# Side-chain swaps in a minibinder against a bacterial MIP18 family-like protein

A tryptophan at the very end of the target's chain marked one edge of the binding site, a surface built largely from loops. The target was a bacterial MIP18 family-like domain-containing protein, or possibly one domain of it, and the binder was a helical minibinder of 86 residues. All structures and outcomes here were predicted by computation, and none was checked at the bench.

Target sequence: MTVITKDTVFEALKAVYDPEIGVNIVDLGLVYDADIKENNDIEVTMTLTSMGCPLGPVIISDVQQALSPLEGVGEVGVRIVWSPPWSPAMMSEDARDELGIW

Starting binder: DNYRRAINQRFIVMSLVLLRREKLKLEEAKALGDKRLLRRDLSEFIREAKELVRSARRAGVSKENLRWMTENFSRMVDRFREALNQ

Structure prediction before any mutation:
């Protein structure tokens, strides 16, 4: 059985995109934490780029689908938080270089 | 408050969408070696960027975020101009 770690979860979540921006949610800095329980249940703590974004349910579904293939995974929960609020400073260096922003 | 934060975040998102599209247009025009296309894309980008900044100012976007938008749009303009000089 493969061990599920924060790194394996974050890597899998790179398949999940913000459909408006077209950048994955990890490189956007939207994923704040992944808590892996002893039974391999996973709780992803993340935000959205704006409060009231109608795409929240789509992104939540995509997160659950991206993690479901992980061997041994239990239930996948997503907790949307608004603090700290997202800003472009949270984007990865790779995403910032790709877009040409600071 | 939540309403003002949402407006600011909305314009940052719209700016990222625009910048990503312009980055792709720049890369394509560079690969083609097509300076006429580069000039057309740059002119269109400047017009769209000015309109977006004007709209953001009207909507009450913070001075900090307006500066972020204009600085990053200016950098994209510089990249187009650099490509035109090659």
């Amino acid at each position: 059985m493969t061990v599920i770690t924060k790194d394996t979860v974050f890597e899998a979540l790179k398949a999940v995109y913000d459909p408006e921006i077209g950048v994955n949610i990890v490189d956007l800095g939207l994923v704040y934490d992944a808590d892996i329980k002893e039974n391999n249940d996973i709780e992803v703590t993340m935000t959205l780029t704006s409060m009231g974004c109608p795409l929240g349910p789509v992104i939540i579904s995509d997160v659950q689908q991206a993690l479901s293939p992980l061997e041994g995974v239990g239930e996948v929960g997503v907790r949307i938080v608004w603090s700290p609020p997202w800003s472009p400073a949270m984007m990865s260096e790779d995403a910032r270089d790709e877009l040409g922003i600071w | 408050d939540n309403y003002r934060r949402a407006i600011n975040q909305r314009f940052i998102v719209m700016s990222l969408v625009l910048l990503r599209r312009e980055k792709l247009k720049l890369e394509e025009a560079k690969a083609l070696g097509d300076k006429r296309l580069l000039r057309r894309d740059l002119s269109e980008f400047i017009r769209e960027a000015k309109e977006l900044v004007r709209s953001a100012r009207r909507a009450g976007v913070s001075k900090e975020n307006l500066r972020w938008m204009t600085e990053n749009f200016s950098r994209m303009v510089d990249r187009f101009r650099e490509a035109l000089n090659q």

The binder's helix 1 lay across target Glu20, Ile21, Thr49 and Trp86, while its helix 3 met target Pro88, Ile101 and the terminal Trp102. Each mutant was built on and compared with the reference, meaning the best design so far, which at first was the starting binder. Residues below belong to the binder unless marked as the target's.

## Helices 1 and 3 and the target's tail

When Gln9→Leu + Arg20→Val + Arg75→Trp was applied, predicted binding weakened sharply. In the reference, Gln9 had rested against target Ser50, Arg20 against target Gly22 and Leu99, and Arg75 against target Trp102. With all three polar side chains made hydrophobic, the binder could not be placed reliably, and no single swap could be blamed.

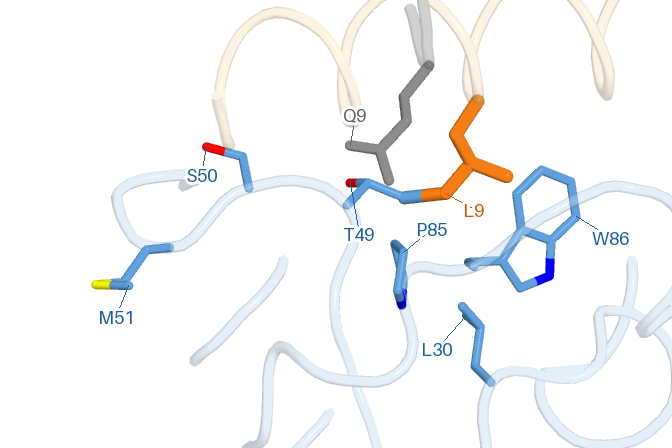
Gln9→Leu, with the old side chain in gray, the new one in orange and target residues, including Thr49, Ser50 and Trp86, in blue. Only one of the repeated predictions is pictured each time, with dashes for its possible hydrogen bonds; the text goes by what most predictions agree on, which may be fewer bonds.

According to the structural model, Arg75→Phe left binding about the same. The ring kept the contact with target Trp102 and spread onto target Gly100 and Ile101. Leu19 also settled against target Ile101, but Lys23 lost its hydrogen bond to the backbone of target Glu98. Gains and losses may have cancelled, and the swap was not kept.

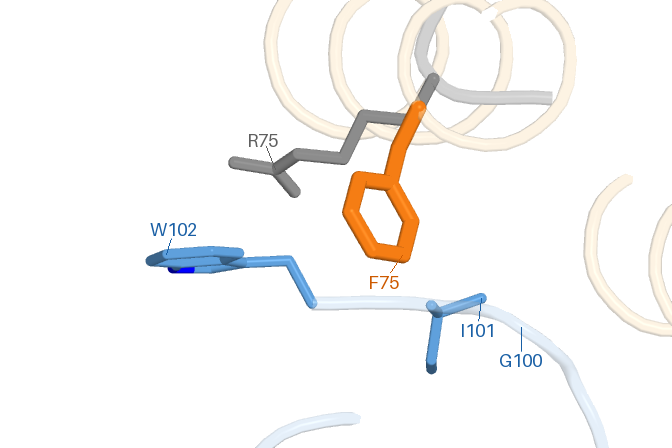
Arg75→Phe beside target Gly100, Ile101 and Trp102.

Carrying Gln9→Phe + Arg20→Glu + Arg75→Lys, the design was predicted to be a far weaker binder than the reference. No dependable bound arrangement emerged. A bulky ring may have crowded the target loop around Ser50, or the reversed charge at position 20 may have suited the acidic surroundings poorly, but these possibilities were not separated.

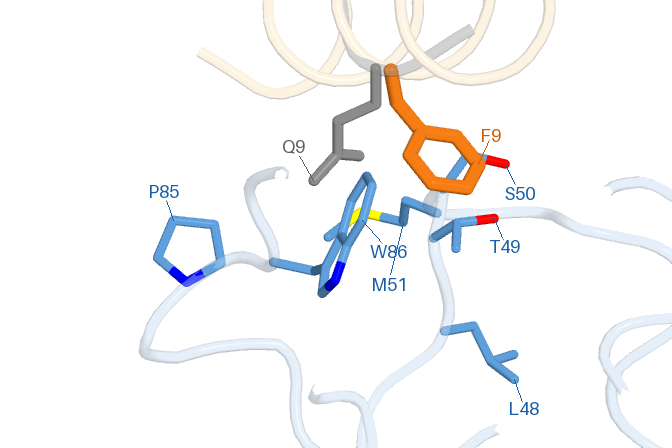
Gln9→Phe, overlaid on the earlier design's pose, near target Thr49, Ser50 and Trp86.

In comparison to the reference, the binder carrying Arg5→Leu + Leu19→Arg + Trp68→Tyr showed a large loss of computed affinity. Arg5 had leaned on target Pro85 and Trp68 on target Pro88, while Leu19 had only grazed target Ile101. The mutant's placement was too uncertain to read contacts from. A new charge beside that hydrophobic isoleucine was one plausible cause.

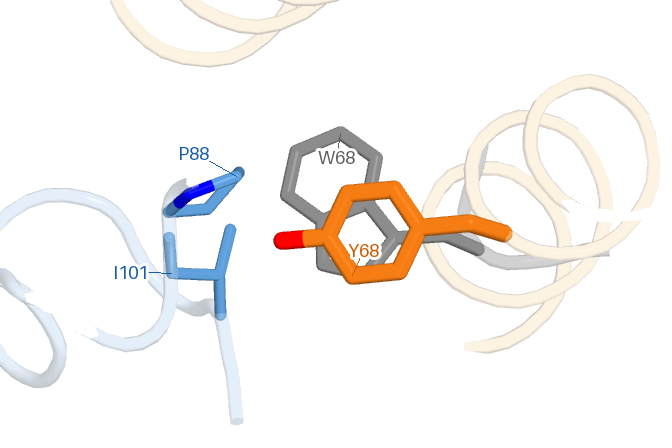
Trp68→Tyr beside target Pro88 and Ile101.

Judged against the reference, the Arg79→Lys mutant's modelled hold on the target was neither firmer nor looser. Arginine had brushed target Leu99 and Gly100 from helix 3, and lysine brushed only the glycine. Keeping the charge at such a peripheral position apparently changed little, and Arg79 stayed.

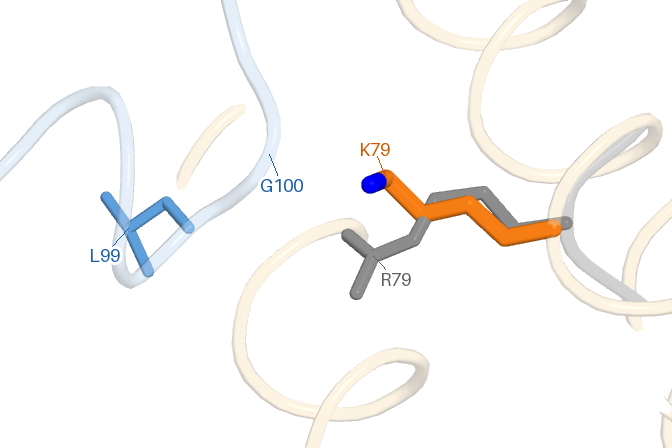
Arg79→Lys near target Leu99 and Gly100.

## The hydrophobic middle and its margins

With Leu16→Met + Arg75→Lys + Arg79→Gly applied, binding was expected to weaken. Met16 kept the leucine's contacts with target Ile21, Trp86 and Met91 and also reached target Ile101, while Lys75 stayed on target Trp102. However, Gly79 made no lasting contact, and Val17 came away from target Ile21. A more flexible side chain in the middle of the interface, or a helix-loosening glycine, could have outweighed the added reach.

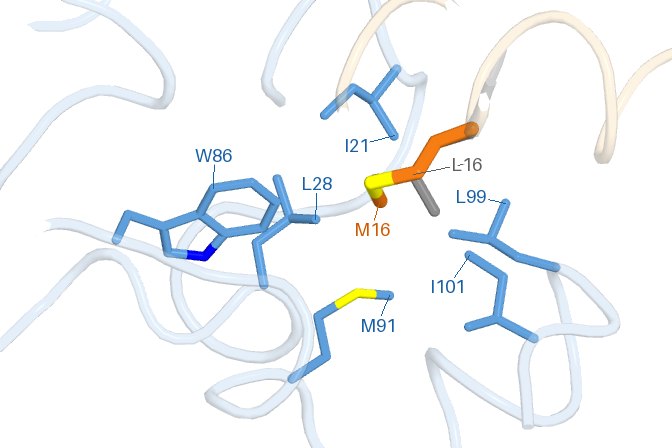
Leu16→Met among target Ile21, Trp86, Met91 and Ile101.

In the model, Arg5→Gly + Gln9→Met + Leu16→Phe greatly decreased binding, leaving no trustworthy complex. All three positions lay on helix 1 and had touched the target. Glycine may have destabilized the helix, methionine removed a polar amide beside target Ser50, and phenylalanine may have been too large for the space between target Ile21, Trp86 and Met91.

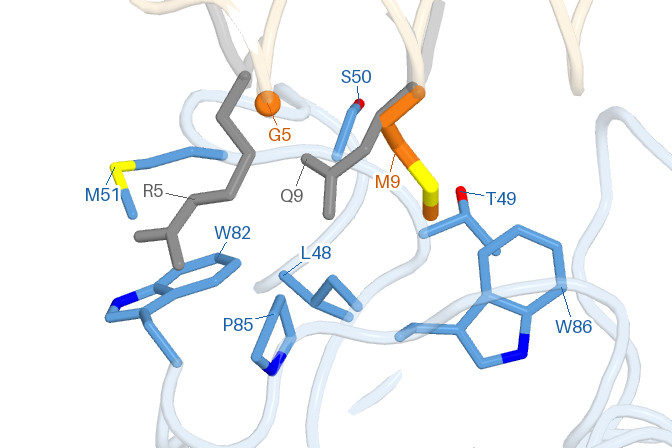
Gln9→Met and Arg5→Gly, overlaid on the earlier design's pose, near target Ser50, Pro85 and Trp86.

Carrying Glu71→Asp, the design was predicted to bind no differently from the reference. Neither acid made lasting contact with the target from this helix 3 position, which probably explained why shortening the side chain mattered so little. Glu71 was retained.

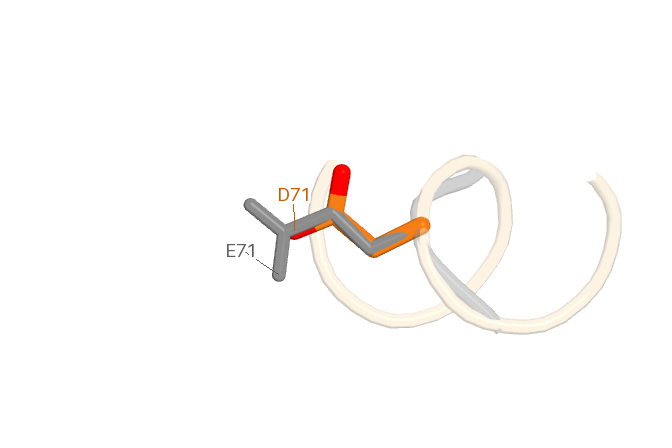
Glu71→Asp, with no target residue near enough to be drawn.

## Charged side chains around the site

Compared with the reference, the binder carrying Arg10→Thr + Arg75→Lys + Arg79→Met showed a loss of predicted affinity. Its position on the target was uncertain, so the new contacts were unknown. Arg10 had formed a salt bridge with target Glu20, which a short, neutral threonine could not replace, although the helix 3 swaps may also have contributed.

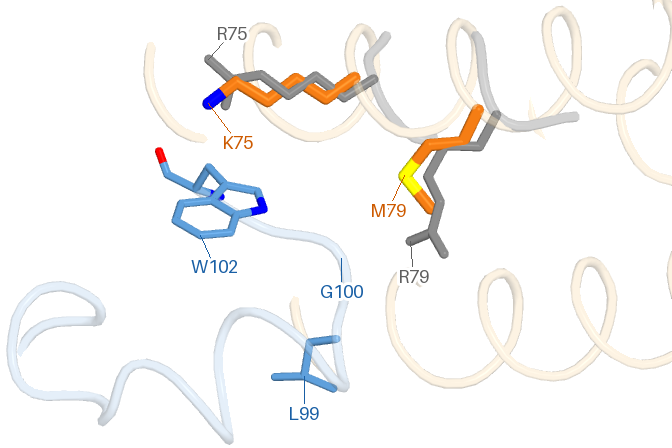
Arg75→Lys and Arg79→Met near target Leu99, Gly100 and Trp102.

Set against the reference, the Asn2→Leu + Arg10→Glu + Ile12→Val mutant had a looser computed hold. Leu2 turned a glancing contact with target Met51 into real packing, and the smaller Val12 still met target Trp86 and Pro88. Glu10, now bearing the same charge as target Glu20, lost the salt bridge and found no other partner. That seemed the likeliest cost, though this mutant did not isolate it.

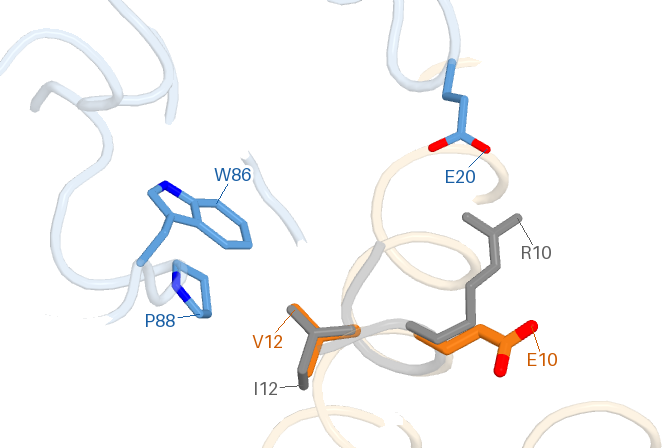
Ile12→Val and Arg10→Glu with target Glu20, Trp86 and Pro88.

When Arg20→Ser + Lys23→Phe + Arg75→Gly was applied, modelled binding weakened drastically, and no reliable pose remained. Lys23 had held target Glu98 through both a salt bridge and a hydrogen bond to its backbone, neither of which a phenyl ring could supply. Serine and glycine also lacked the length with which the arginines had reached target Leu99 and Trp102, so several supports probably went at once.

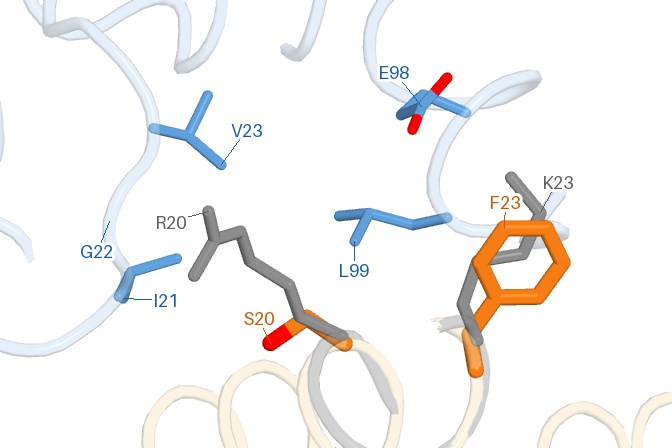
Arg20→Ser and Lys23→Phe, overlaid on the earlier design's pose, near target Gly22, Glu98 and Leu99.

According to the model, Lys23→Arg + Trp68→Phe + Ala83→Val left binding essentially unaffected. Arg23 gave up the salt bridge but hydrogen-bonded to the backbone of target Asp97 as well as Glu98. Phe68 stayed on target Pro88 and added target Ile101, and position 83 remained out of contact. Preserving a cation at 23 and a ring at 68 appeared sufficient, but the swaps were not carried forward.

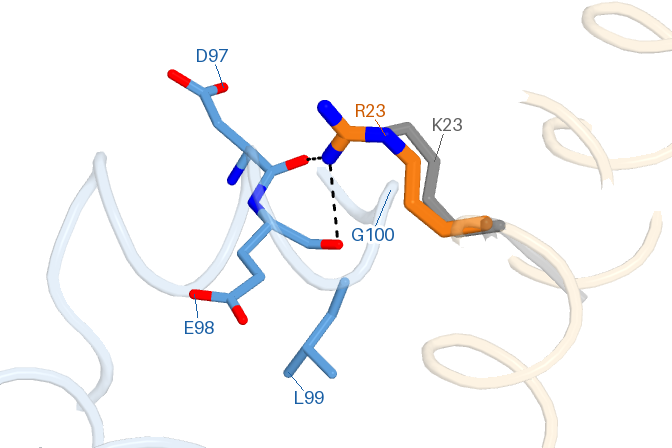
Lys23→Arg beside target Asp97, Glu98, Leu99 and Gly100.

## Polar contacts with the target's loops

Carrying Asp1→Ser + Gln9→Asn + Arg75→Tyr, the design was predicted to be a stronger binder, and it became the new reference. Position 1 had no lasting target contact before or after. Where Gln9 had simply rested on target Ser50, the shorter Asn9 hydrogen-bonded to the backbone of target Thr49 and Trp86. Tyr75 covered target Gly100, Ile101 and Trp102, Met76 came against target Gly100, and Lys23 lost its hydrogen bond to target Glu98.

Loops often leave backbone groups free to pair with a well-placed amide. Since phenylalanine at 75 had made similar contacts without a gain, Asn9 was a plausible source of the improvement, although the tyrosine hydroxyl and Ser1 could not be excluded.

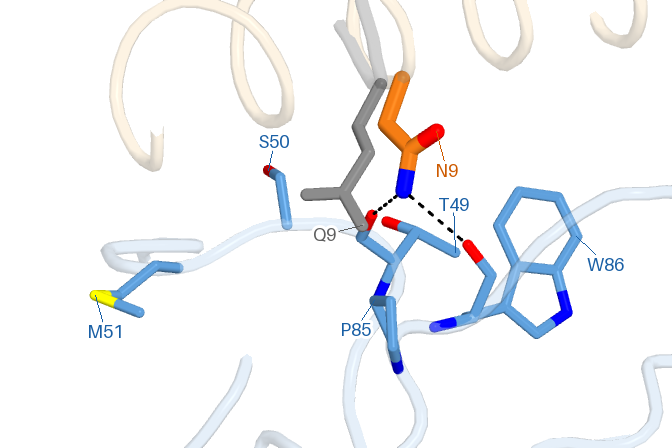
Gln9→Asn among target Thr49, Ser50, Pro85 and Trp86.

In comparison to this new reference, the binder carrying Arg10→Ile showed a loss of computed affinity. The salt bridge to target Glu20 disappeared, and Val13 and Val17 both lost contact with that same glutamate. This lone swap suggested that Arg10 both paired with the charge and held the glutamate where the valines could meet it, in line with the earlier threonine and glutamate mutants.

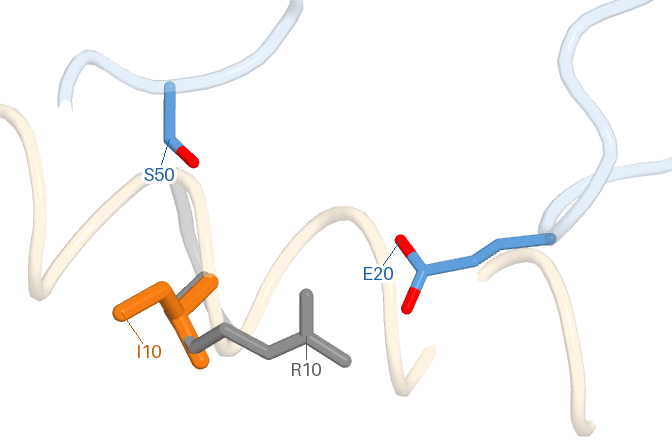
Arg10→Ile near target Glu20 and Ser50.

Judged against the reference, the Glu71→Leu + Asn72→Val + Met76→Leu mutant's predicted grip was looser. Val72 still touched target Ile101 but could not make the asparagine's hydrogen bond to the backbone of target Trp102. Leu76 only skimmed target Leu99 and Gly100, and Leu71 had no lasting partner. Elsewhere, Asn9 lost its bond to target Trp86 and Tyr75 left target Gly100. New contacts from Lys23 to target Leu99 and from Arg79 to target Trp102 apparently did not compensate.

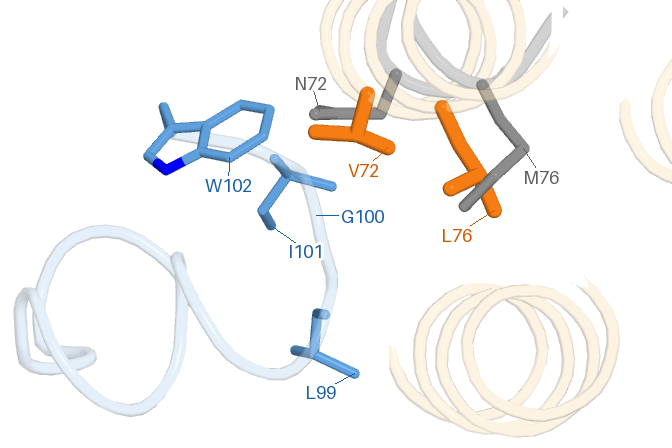
Asn72→Val and Met76→Leu along target Leu99, Gly100, Ile101 and Trp102.

## Around the target's prolines and Ile101

When Arg5→Pro was applied, binding was expected to persist about unchanged. Position 5 lost its contact with target Pro85, while Asn9 gained packing against target Trp86. The arginine's contact thus seemed dispensable, and proline may have been tolerated because it sat near the start of helix 1. The reference kept Arg5.

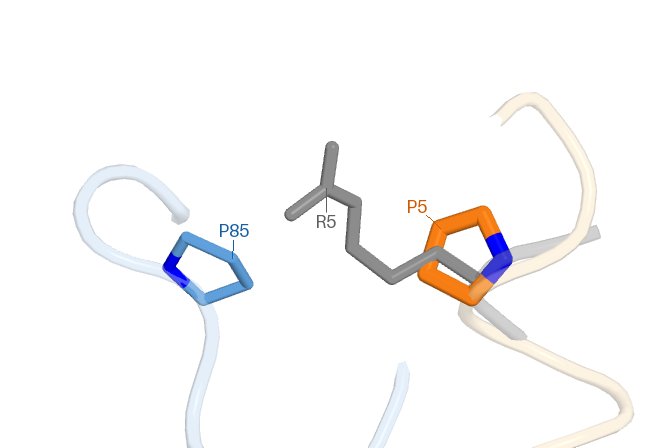
Arg5→Pro near target Pro85.

According to the structural model, Trp68→Tyr increased binding, and this mutant became the reference. The smaller ring lay against target Pro88 as tryptophan had, a common pairing between aromatics and proline, while Asn72 lost its hydrogen bond to target Trp102. These contacts did not explain the gain. The same swap had earlier accompanied Arg5→Leu + Leu19→Arg in a large predicted loss, so its companions or the older background had probably masked its value.

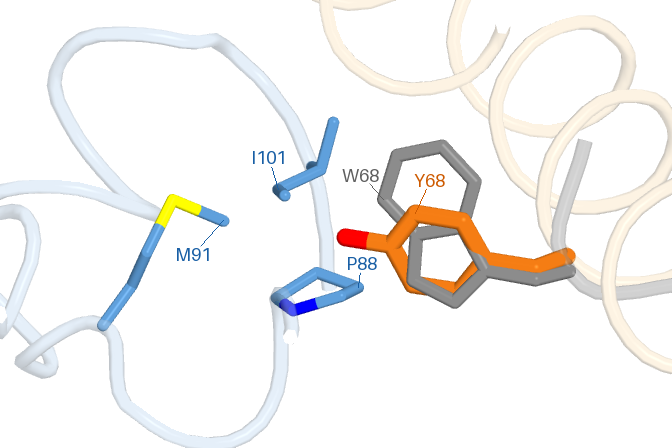
Trp68→Tyr with target Pro88, Met91 and Ile101.

Carrying Leu19→Gly, the design was computed to be a far weaker binder than the reference. Leu19 had been seated against target Ile101, and without its side chain the binder had no convincing placement. Glycine probably cost both hydrophobic cover and helix stability. Together with the earlier arginine mutant, this suggested that position 19 needed a nonpolar side chain.

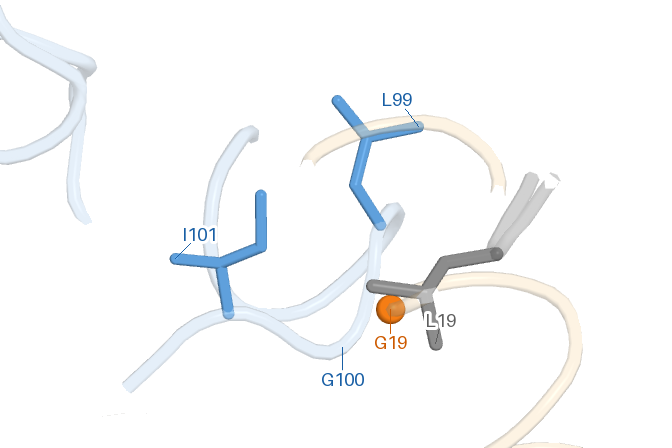
Leu19→Gly near target Leu99, Gly100 and Ile101.

## The interface as a whole

The best design overall carried Asp1→Ser + Gln9→Asn + Trp68→Tyr + Arg75→Tyr. It was predicted to bind far better than the starting binder, and its interface was modelled with confidence.

Final binder: SNYRRAINNRFIVMSLVLLRREKLKLEEAKALGDKRLLRRDLSEFIREAKELVRSARRAGVSKENLRYMTENFSYMVDRFREALNQ

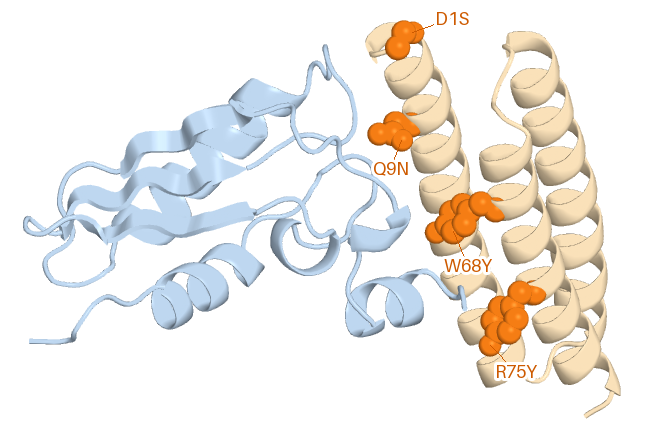
The whole final complex, with the target in pale blue, the binder in pale orange and the side chains that differ from the start as orange spheres.

The predictions favored a hydrophobic stripe on helix 1, with Ile12, Val13, Leu16, Val17 and Leu19 covering target Ile21, Trp86, Met91 and Ile101. Around it they favored a short amide at 9 for the target's loop backbone and arginine at 10 for target Glu20. Long cations suited 20 and 23, where in the final model Arg20 formed a salt bridge with target Glu98 and Lys23 bonded to the backbone of target Asp97. On helix 3, they favored tyrosine at 68 against target Pro88, with Asn72, Tyr75 and Met76 along the target's tail.

Single swaps supported Arg10, Leu19 and Tyr68 most directly, whereas positions 5, 71 and 79 each tolerated a change. The clearest things to avoid in the models were removing the positive charge at 10 and stripping the side chain from 19. Hydrophobic residues at 9 and replacements for Leu16 or Arg20 also looked unfavorable, although they were only ever tried alongside other swaps.